# A nanobody against a bacterial DUF2283 protein

The starting nanobody lay across strands and a helix of its target, a bacterial DUF2283 domain-containing protein. All structures and binding effects here are computed estimates that only experiments could confirm.

Target sequence: MNEITLTIHADEGHGWLYITNEQMVEYGLSKDDFSKFSYYDDEGVYAEEDVDASKVIDAVTNKGISIAFEEIAVEGLSPIRELKRTGS

Starting nanobody: EVQLQESGGGLVQAGGSLRLSCAASGSLSNVFLAGWYRQAPGKQREVVAVILGGGKASYVDSVKGRFTISRDNAKNTVYLQMNSLKPEDTAVYYCNVVSRRSSGGDEWGKGTLVTVSS

A model of the two together, with the target as the first chain:
Amino acid sequence: MNEITLTIHADEGHGWLYITNEQMVEYGLSKDDFSKFSYYDDEGVYAEEDVDASKVIDAVTNKGISIAFEEIAVEGLSPIRELKRTGS
Amino acid sequence: EVQLQESGGGLVQAGGSLRLSCAASGSLSNVFLAGWYRQAPGKQREVVAVILGGGKASYVDSVKGRFTISRDNAKNTVYLQMNSLKPEDTAVYYCNVVSRRSSGGDEWGKGTLVTVSS
């Protein structure tokens, strides 16, 4: 069974599941699939926990790939909140 | 940190049902996701189902339509309802959570054994 590791980024108020541009292509996602609540950088999308993270998880598990989760948390507000948003 | 205890496993005939419970020692309100995983003899542990803080659930193909993950925040408990069980569902089942506040979610408990006989 193939497995990938995805990273959950969190601050005191919110969490995001990160998926890279390469992974999005592999699992059939694009930035257009994500709502205005998610953010992106040059390398991927931070999928918002309530609206968008399930889209990432579904895309991976629908391909028969298992997921291991890692977590990174910061105190206060994450710099993720200053990135550009997906959607409109 | 949140401590987790799995229960509800046992021996069941193929086609039968079981409900697994995962009791948390603390609040689940700051949990990004909760999941059920399983490990069959000689296999790696694999994800079975996850439920996000907002209530959306995801499943691996082999259990879709048969298993349902749910959670009850008032009881600090995560459930896995397993219907139409098959011998290939035989495994030790583990729950785990990913918290927004801590990296302590990597410790696995003893799990609960599910044995499905034909």

Numbering runs sequentially along each chain, without an antibody scheme. In CDR1, Phe32 nestled among target Ile8, Gly15, Trp16, Glu49 and Ala53. CDR2 faced the helix bearing Ser54, Ile57 and Asp58, CDR3 reached Glu49 and Glu71, and framework Val47 hydrogen-bonded through its backbone to target Ser66.

Each candidate was compared with the parent, the best design up to that point. Substituted residues are always the nanobody's.

## 1. Leu33→Ile/Arg100→Asn

Leu33 in CDR1 packed against target Ile8 and Phe69, while Arg100 in CDR3 lay against Ala10 and His14 and formed a salt bridge with Glu49. Predicted affinity was far lower, and no reliable pose emerged. Asparagine lacks the charge for that bridge, although the reshaped residue 33 may share the blame.

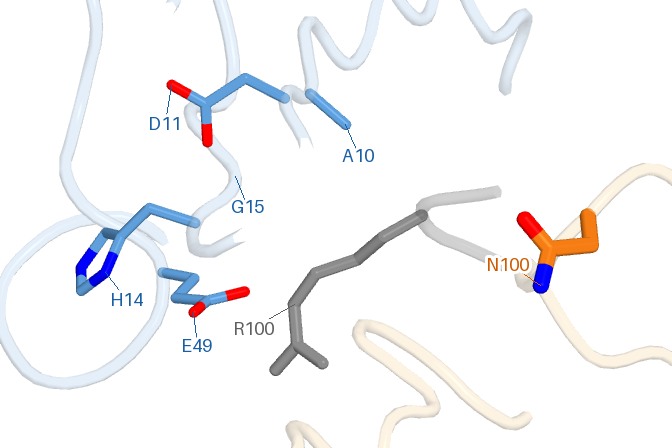
Arg100→Asn overlaid on the parent's pose near target Ala10, His14 and Glu49, with the old side chain gray, the new orange and the target blue. Only one of the repeated predictions is pictured each time, with dashes for its possible hydrogen bonds; a bond that most other predictions lack is treated as absent in the text.

## 2. Lys56→Gln/Ser58→Tyr

In CDR2, Lys56 touched target Ser54 and hydrogen-bonded to the Val51 backbone; Ser58 touched Ile57 and hydrogen-bonded to Asp58. Predicted affinity fell sharply. The nanobody could not be placed with confidence, perhaps because tyrosine crowded the helix or because the lysine's charge had suited this acidic target.

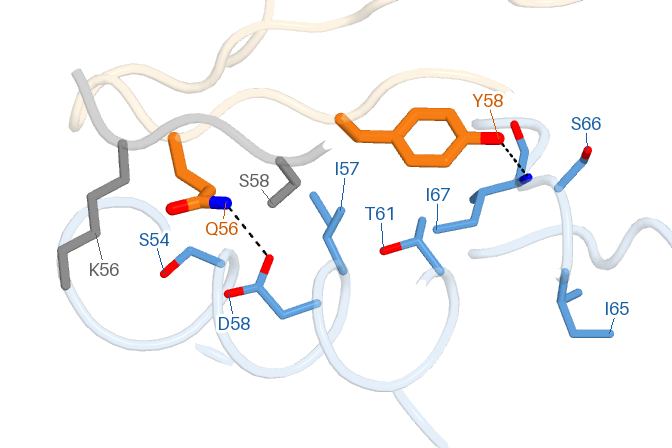
Lys56→Gln/Ser58→Tyr beside target Ser54, Ile57 and Asp58.

## 3. Leu52→Asp/Tyr59→Val

Leu52 rested on target Ala53 and Ser54, and Tyr59, also in CDR2, grazed Thr61. This candidate had much lower predicted affinity and no dependable pose. Aspartate plausibly replaced a hydrophobic contact with an unwelcome charge near target Glu49.

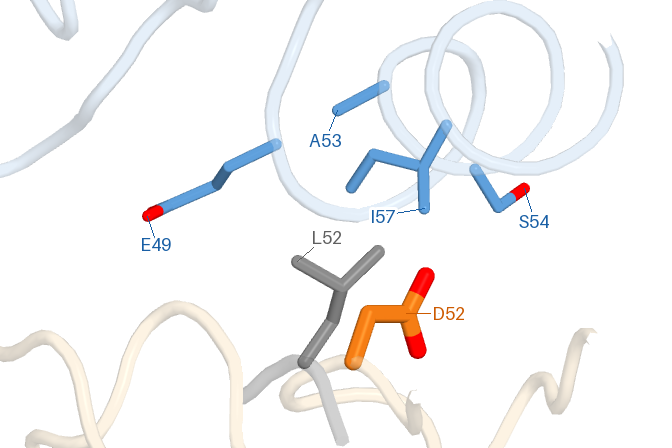
Leu52→Asp near target Glu49, Ala53, Ser54 and Ile57.

## 4. Ser99→Val/Gly104→Met

In CDR3, the Ser99 backbone hydrogen-bonded to target Glu71, which Gly104 only brushed. Predicted affinity dropped steeply. Val99 lost the bond and Met104 found no lasting partner, suggesting that one or both had disturbed the loop's shape.

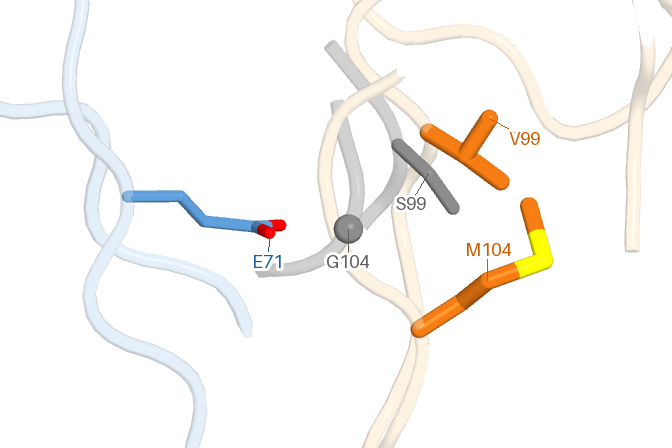
Ser99→Val/Gly104→Met beside target Glu71.

## 5. Gly53→Ser/Ser58→Asp/Gly105→Gln

Gly53 in CDR2 skimmed target Asp50, Gly105 in CDR3 skimmed Glu71, and Ser58 bonded to Asp58. The result was far lower predicted affinity, with the pose unresolved. An aspartate facing target Asp58 would probably be repelled, and losing the glycines may have strained the loops.

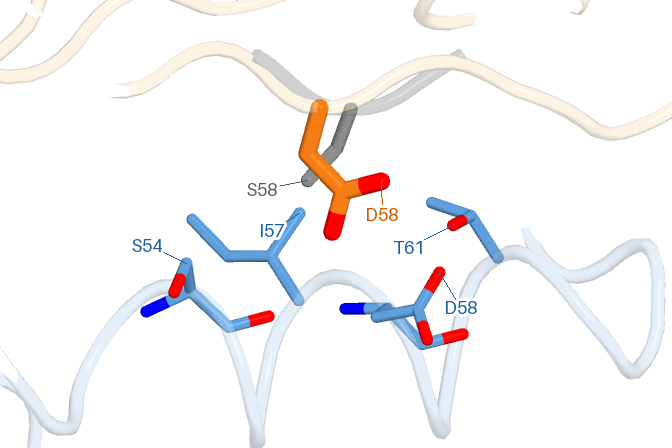
Ser58→Asp opposite target Ser54, Ile57 and Asp58.

## 6. Arg101→Ser/Gly104→Ser

Arg101 in CDR3 had no persistent target contact, and Gly104 lay at the edge of Glu71. Predicted affinity was higher, and this candidate became the parent. Ser101 lightly touched target Glu71 and Ala73, and Ser104 brushed Glu71, contacts too faint to explain the gain.

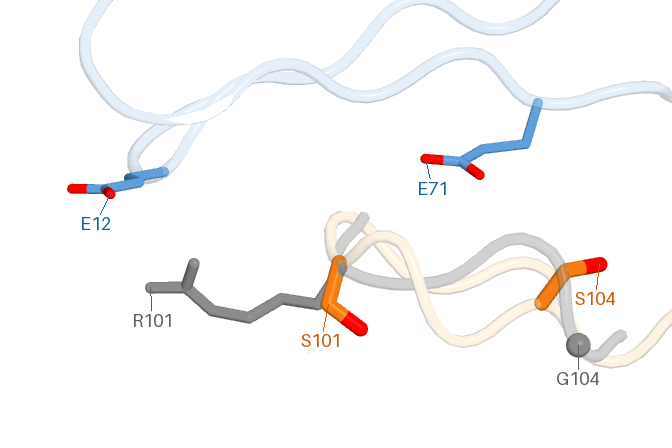
Arg101→Ser/Gly104→Ser with target Glu12 and Glu71.

## 7. Leu33→Ile/Tyr59→Ile

Leu33 still sat on target Ile8 and Phe69, with Tyr59 just reaching Thr61. Predicted affinity came out far lower. Ile33 kept the same partners, while Ile59 made no regular contact. Framework Lys64 lost its hydrogen bond to target Asn62, and Ser103 gained a backbone bond to Glu71. Isoleucine's branching may have fitted poorly, but the contacts offer no clear explanation.

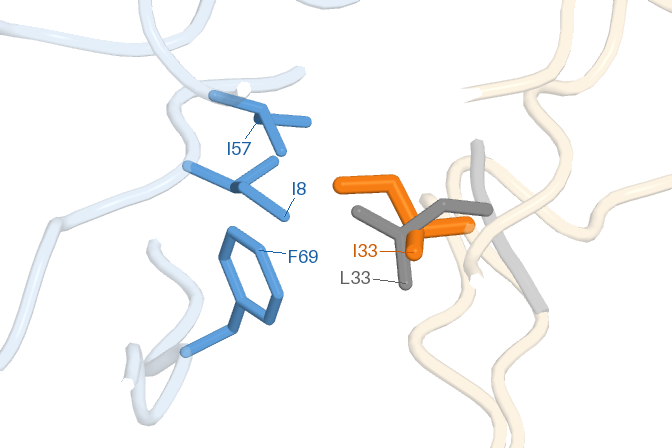
Leu33→Ile among target Ile8, Ile57 and Phe69.

## 8. Leu52→Gly/Lys56→Asn/Ser102→Asp

Leu52 and Lys56 both leaned on the target helix at Ser54, and Ser102 in CDR3 grazed Glu71. A large fall in predicted affinity followed, and no convincing pose remained. The substitutions probably stripped packing from the helix while making the nanobody more negative against an acidic surface.

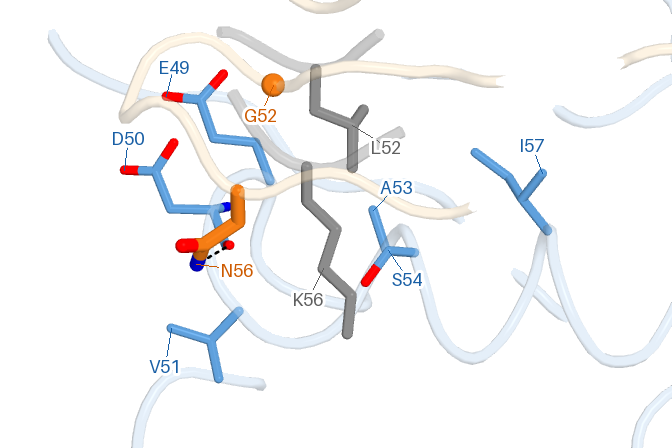
Leu52→Gly/Lys56→Asn near target Asp50, Ala53, Ser54 and Ile57.

## 9. Leu33→Gly/Ser58→Tyr/Ser101→Leu

Leu33 covered target Ile8 and Phe69, Ser58 met Ile57 and Asp58, and Ser101 brushed Glu71 and Ala73. Predicted affinity was much lower, with the binding position uncertain. Glycine would leave a hydrophobic patch uncovered, and tyrosine may again have been too bulky for the helix.

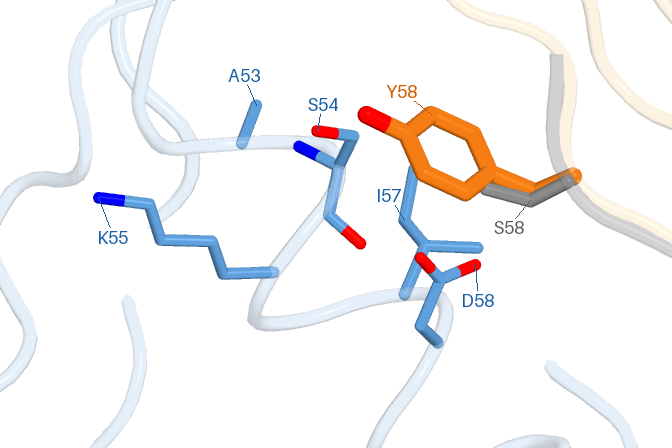
Ser58→Tyr overlaid on the parent's pose beside target Ser54, Ile57 and Asp58.

## 10. Leu52→Glu/Tyr59→Asp/Arg100→Lys

Leu52 contacted target Ala53 and Ser54, Tyr59 grazed Thr61, and Arg100 paired with Glu49. Predicted affinity plunged. The nanobody adopted a different pose, with Glu52 faintly touching target Gly13, His14 and Arg81, Asp59 near Gly76 and Leu77, and Lys100 near Lys36 and Phe37. Retaining a positive charge at position 100 was apparently insufficient alongside the new CDR2 acids.

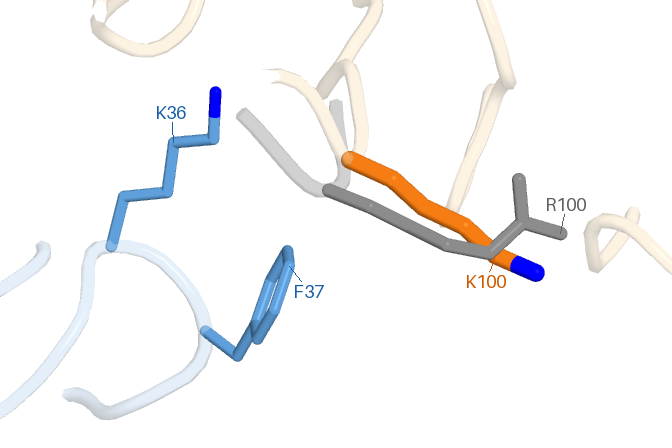
Arg100→Lys near target Lys36 and Phe37, with the parent overlaid on the new pose.

## 11. Ser58→Thr/Ser104→Gly/Asp106→Asn

Ser58 contacted target Ile57 and Asp58, Ser104 skimmed Glu71, and Asp106 in CDR3 had no stable partner. Predicted affinity was far higher, making this the new parent.

Thr58 packed against target Ser54 and Asp58, while the restored Gly104 made no consistent contact. Asn106 hydrogen-bonded to the target's Phe69 backbone and framework Tyr37 to the Ile67 backbone, although the Lys64–Asn62 bond was lost. Unlike aspartate, asparagine can donate a side-chain hydrogen bond and carries no charge, which probably suited this strand. No substitution was tested alone, so the credit stays shared.

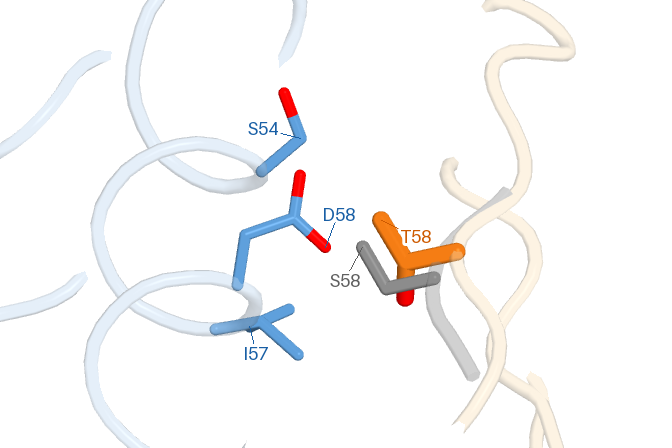
Ser58→Thr against target Ser54, Ile57 and Asp58.

## 12. Val31→Leu/Ser99→Arg/Ser102→Val

Val31 in CDR1 had no regular contact, Ser99 by now only brushed target Glu71, and Ser102 grazed Ala73 and Glu75. Predicted affinity rose, and all three substitutions were carried forward.

Val102 packed against target Ala73, Val74 and Glu75, and the Ser101 backbone bonded to Glu71, while Leu52 lost contact with Ala53. Leu31 remained unengaged and Arg99 only skimmed Glu71. Valine's added hydrophobic surface is a plausible contributor, as is arginine's charge.

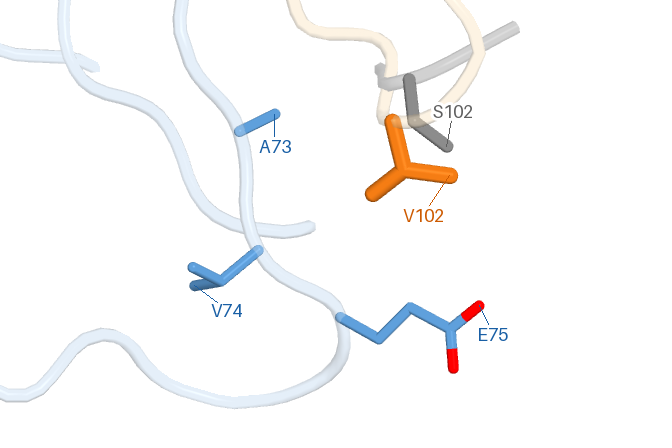
Ser102→Val beside target Ala73, Val74 and Glu75.

## 13. Phe32→Ile/Arg99→Tyr/Ser101→Tyr

Phe32 sat among target Ile8, Gly15, Trp16, Leu17, Glu49 and Ala53. Arg99 grazed Glu71, to which the Ser101 backbone was bonded. This candidate's predicted affinity was lower. Ile32 reached only Ile8, suggesting that it underfilled the ring's pocket. Tyr99 still brushed Glu71, but Tyr101 traded the bond for packing on Glu75, and Arg100 shifted toward Gly13.

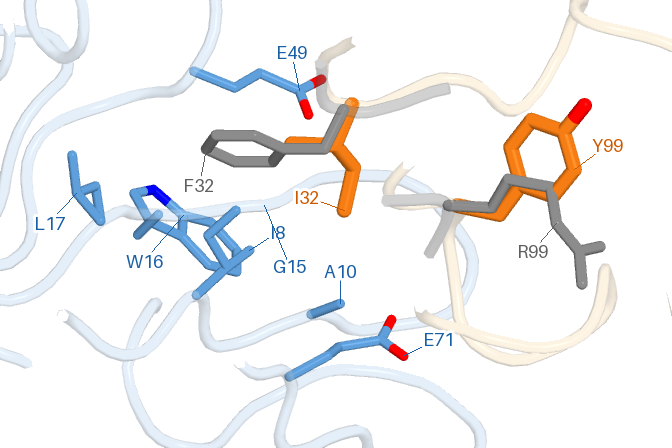
Phe32→Ile/Arg99→Tyr with target Ile8, Gly15, Trp16, Leu17, Glu49 and Glu71.

## 14. Ser101→Ala/Gly105→Arg

Ser101 held its backbone bond to target Glu71, with Gly105 marginally touching the same residue. Predicted affinity was far below the parent's. Ala101 lost the bond, Arg105 found no consistent partner, and Val102 slipped off Ala73. Alanine has the same backbone groups as serine, so the loop had probably shifted.

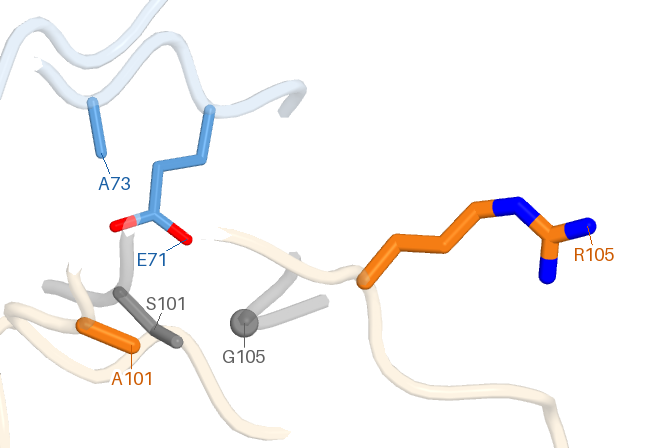
Ser101→Ala/Gly105→Arg near target Glu71 and Ala73.

## 15. Gly54→Ala/Gly104→Asp/Asn106→Leu

Gly54 in CDR2 brushed target Asp50, Gly104 brushed Glu71, and Asn106 bonded to the Phe69 backbone. Predicted affinity declined sharply. Ala54 packed on Asp50 and Leu106 on Phe69, while Asp104 made no lasting contact. The Asn106 and Tyr37 hydrogen bonds disappeared, as did a salt bridge between framework Arg45 and target Glu3. The added packing apparently could not compensate.

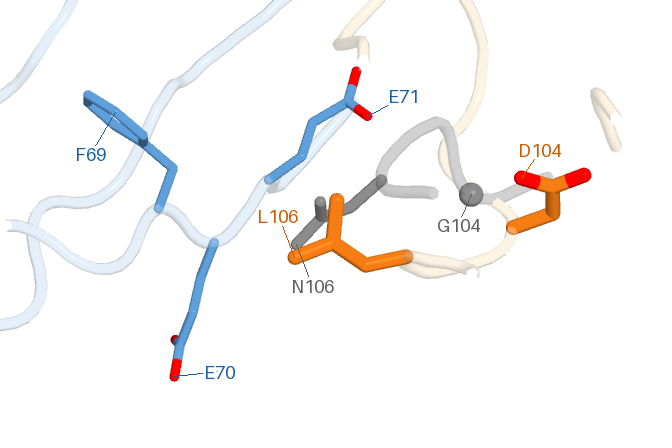
Gly104→Asp/Asn106→Leu along target Phe69, Glu70 and Glu71.

## 16. Arg99→Ser/Ser101→Ala/Asn106→Asp

Arg99 skimmed target Glu71, Ser101 bonded to it, and Asn106 bonded to Phe69. The predicted affinity was much lower. Ser99 and Ala101 only grazed Glu71, Asp106 disengaged, and the Tyr37 bond and Arg45 bridge vanished again. Their loss with both replacements of Asn106 suggested that it helped seat the framework.

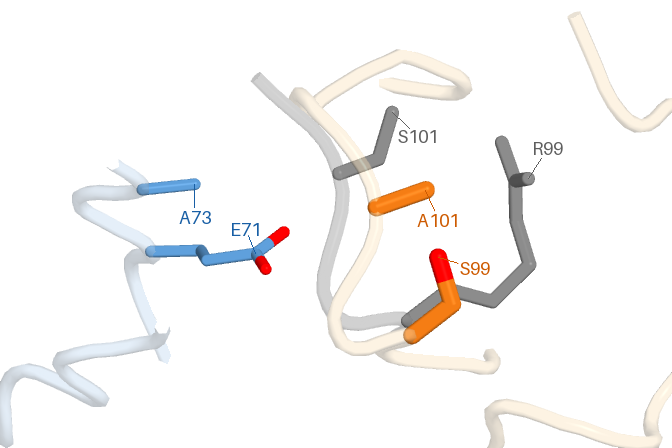
Arg99→Ser/Ser101→Ala beside target Glu71 and Ala73.

## 17. Tyr59→Ala/Arg99→Lys/Ser101→Asp

Tyr59 lightly touched target Thr61, Arg99 brushed Glu71, and Ser101 made its backbone bond there. Predicted affinity was essentially unchanged, so the parent stayed. Lys99 still skimmed Glu71, Asp101 kept the bond, Ala59 had no regular contact, and Thr58 exchanged its packing for a hydrogen bond to target Asp58. Tyr59 thus seemed dispensable here, pointing toward Ile33 as the likelier problem in candidate 7.

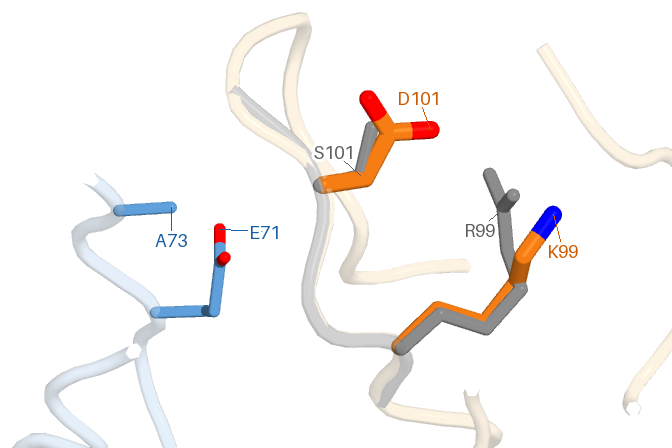
Arg99→Lys/Ser101→Asp beside target Glu71 and Ala73.

## What this target wants from a binder

Candidate 12 was the best overall, with a confidently modelled interface and far higher predicted affinity than the start. It carried Val31→Leu/Ser58→Thr/Ser99→Arg/Arg101→Ser/Ser102→Val/Asp106→Asn.

Final nanobody: EVQLQESGGGLVQAGGSLRLSCAASGSLSNLFLAGWYRQAPGKQREVVAVILGGGKATYVDSVKGRFTISRDNAKNTVYLQMNSLKPEDTAVYYCNVVRRSVSGGNEWGKGTLVTVSS

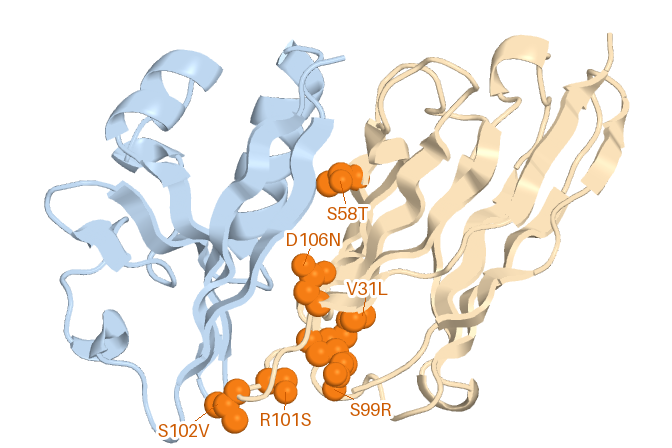
The final complex, with the target pale blue, the nanobody pale orange and side chains differing from the start as orange spheres.

Because substitutions always came in groups, individual preferences remain inferences. The predictions favored an aromatic residue at nanobody position 32 and leucine at 33 over the target's Ile8 patch, with Arg100 paired to Glu49. Against the helix, they favored Leu52, Lys56 and a small hydroxyl-bearing residue at 58.

Along the target's Ile67–Glu75 stretch, they favored a neutral hydrogen-bond donor at 106, supported by framework Tyr37, and a compact hydrophobic residue at 102. Serine or aspartate at 101 was compatible with the backbone bond to Glu71, and arginine or lysine suited 99.

The predictions argued against acids at 52, 58 and 106, tyrosine at 58, shrinking the hydrophobic anchors, and long or charged side chains in place of Gly104 and Gly105.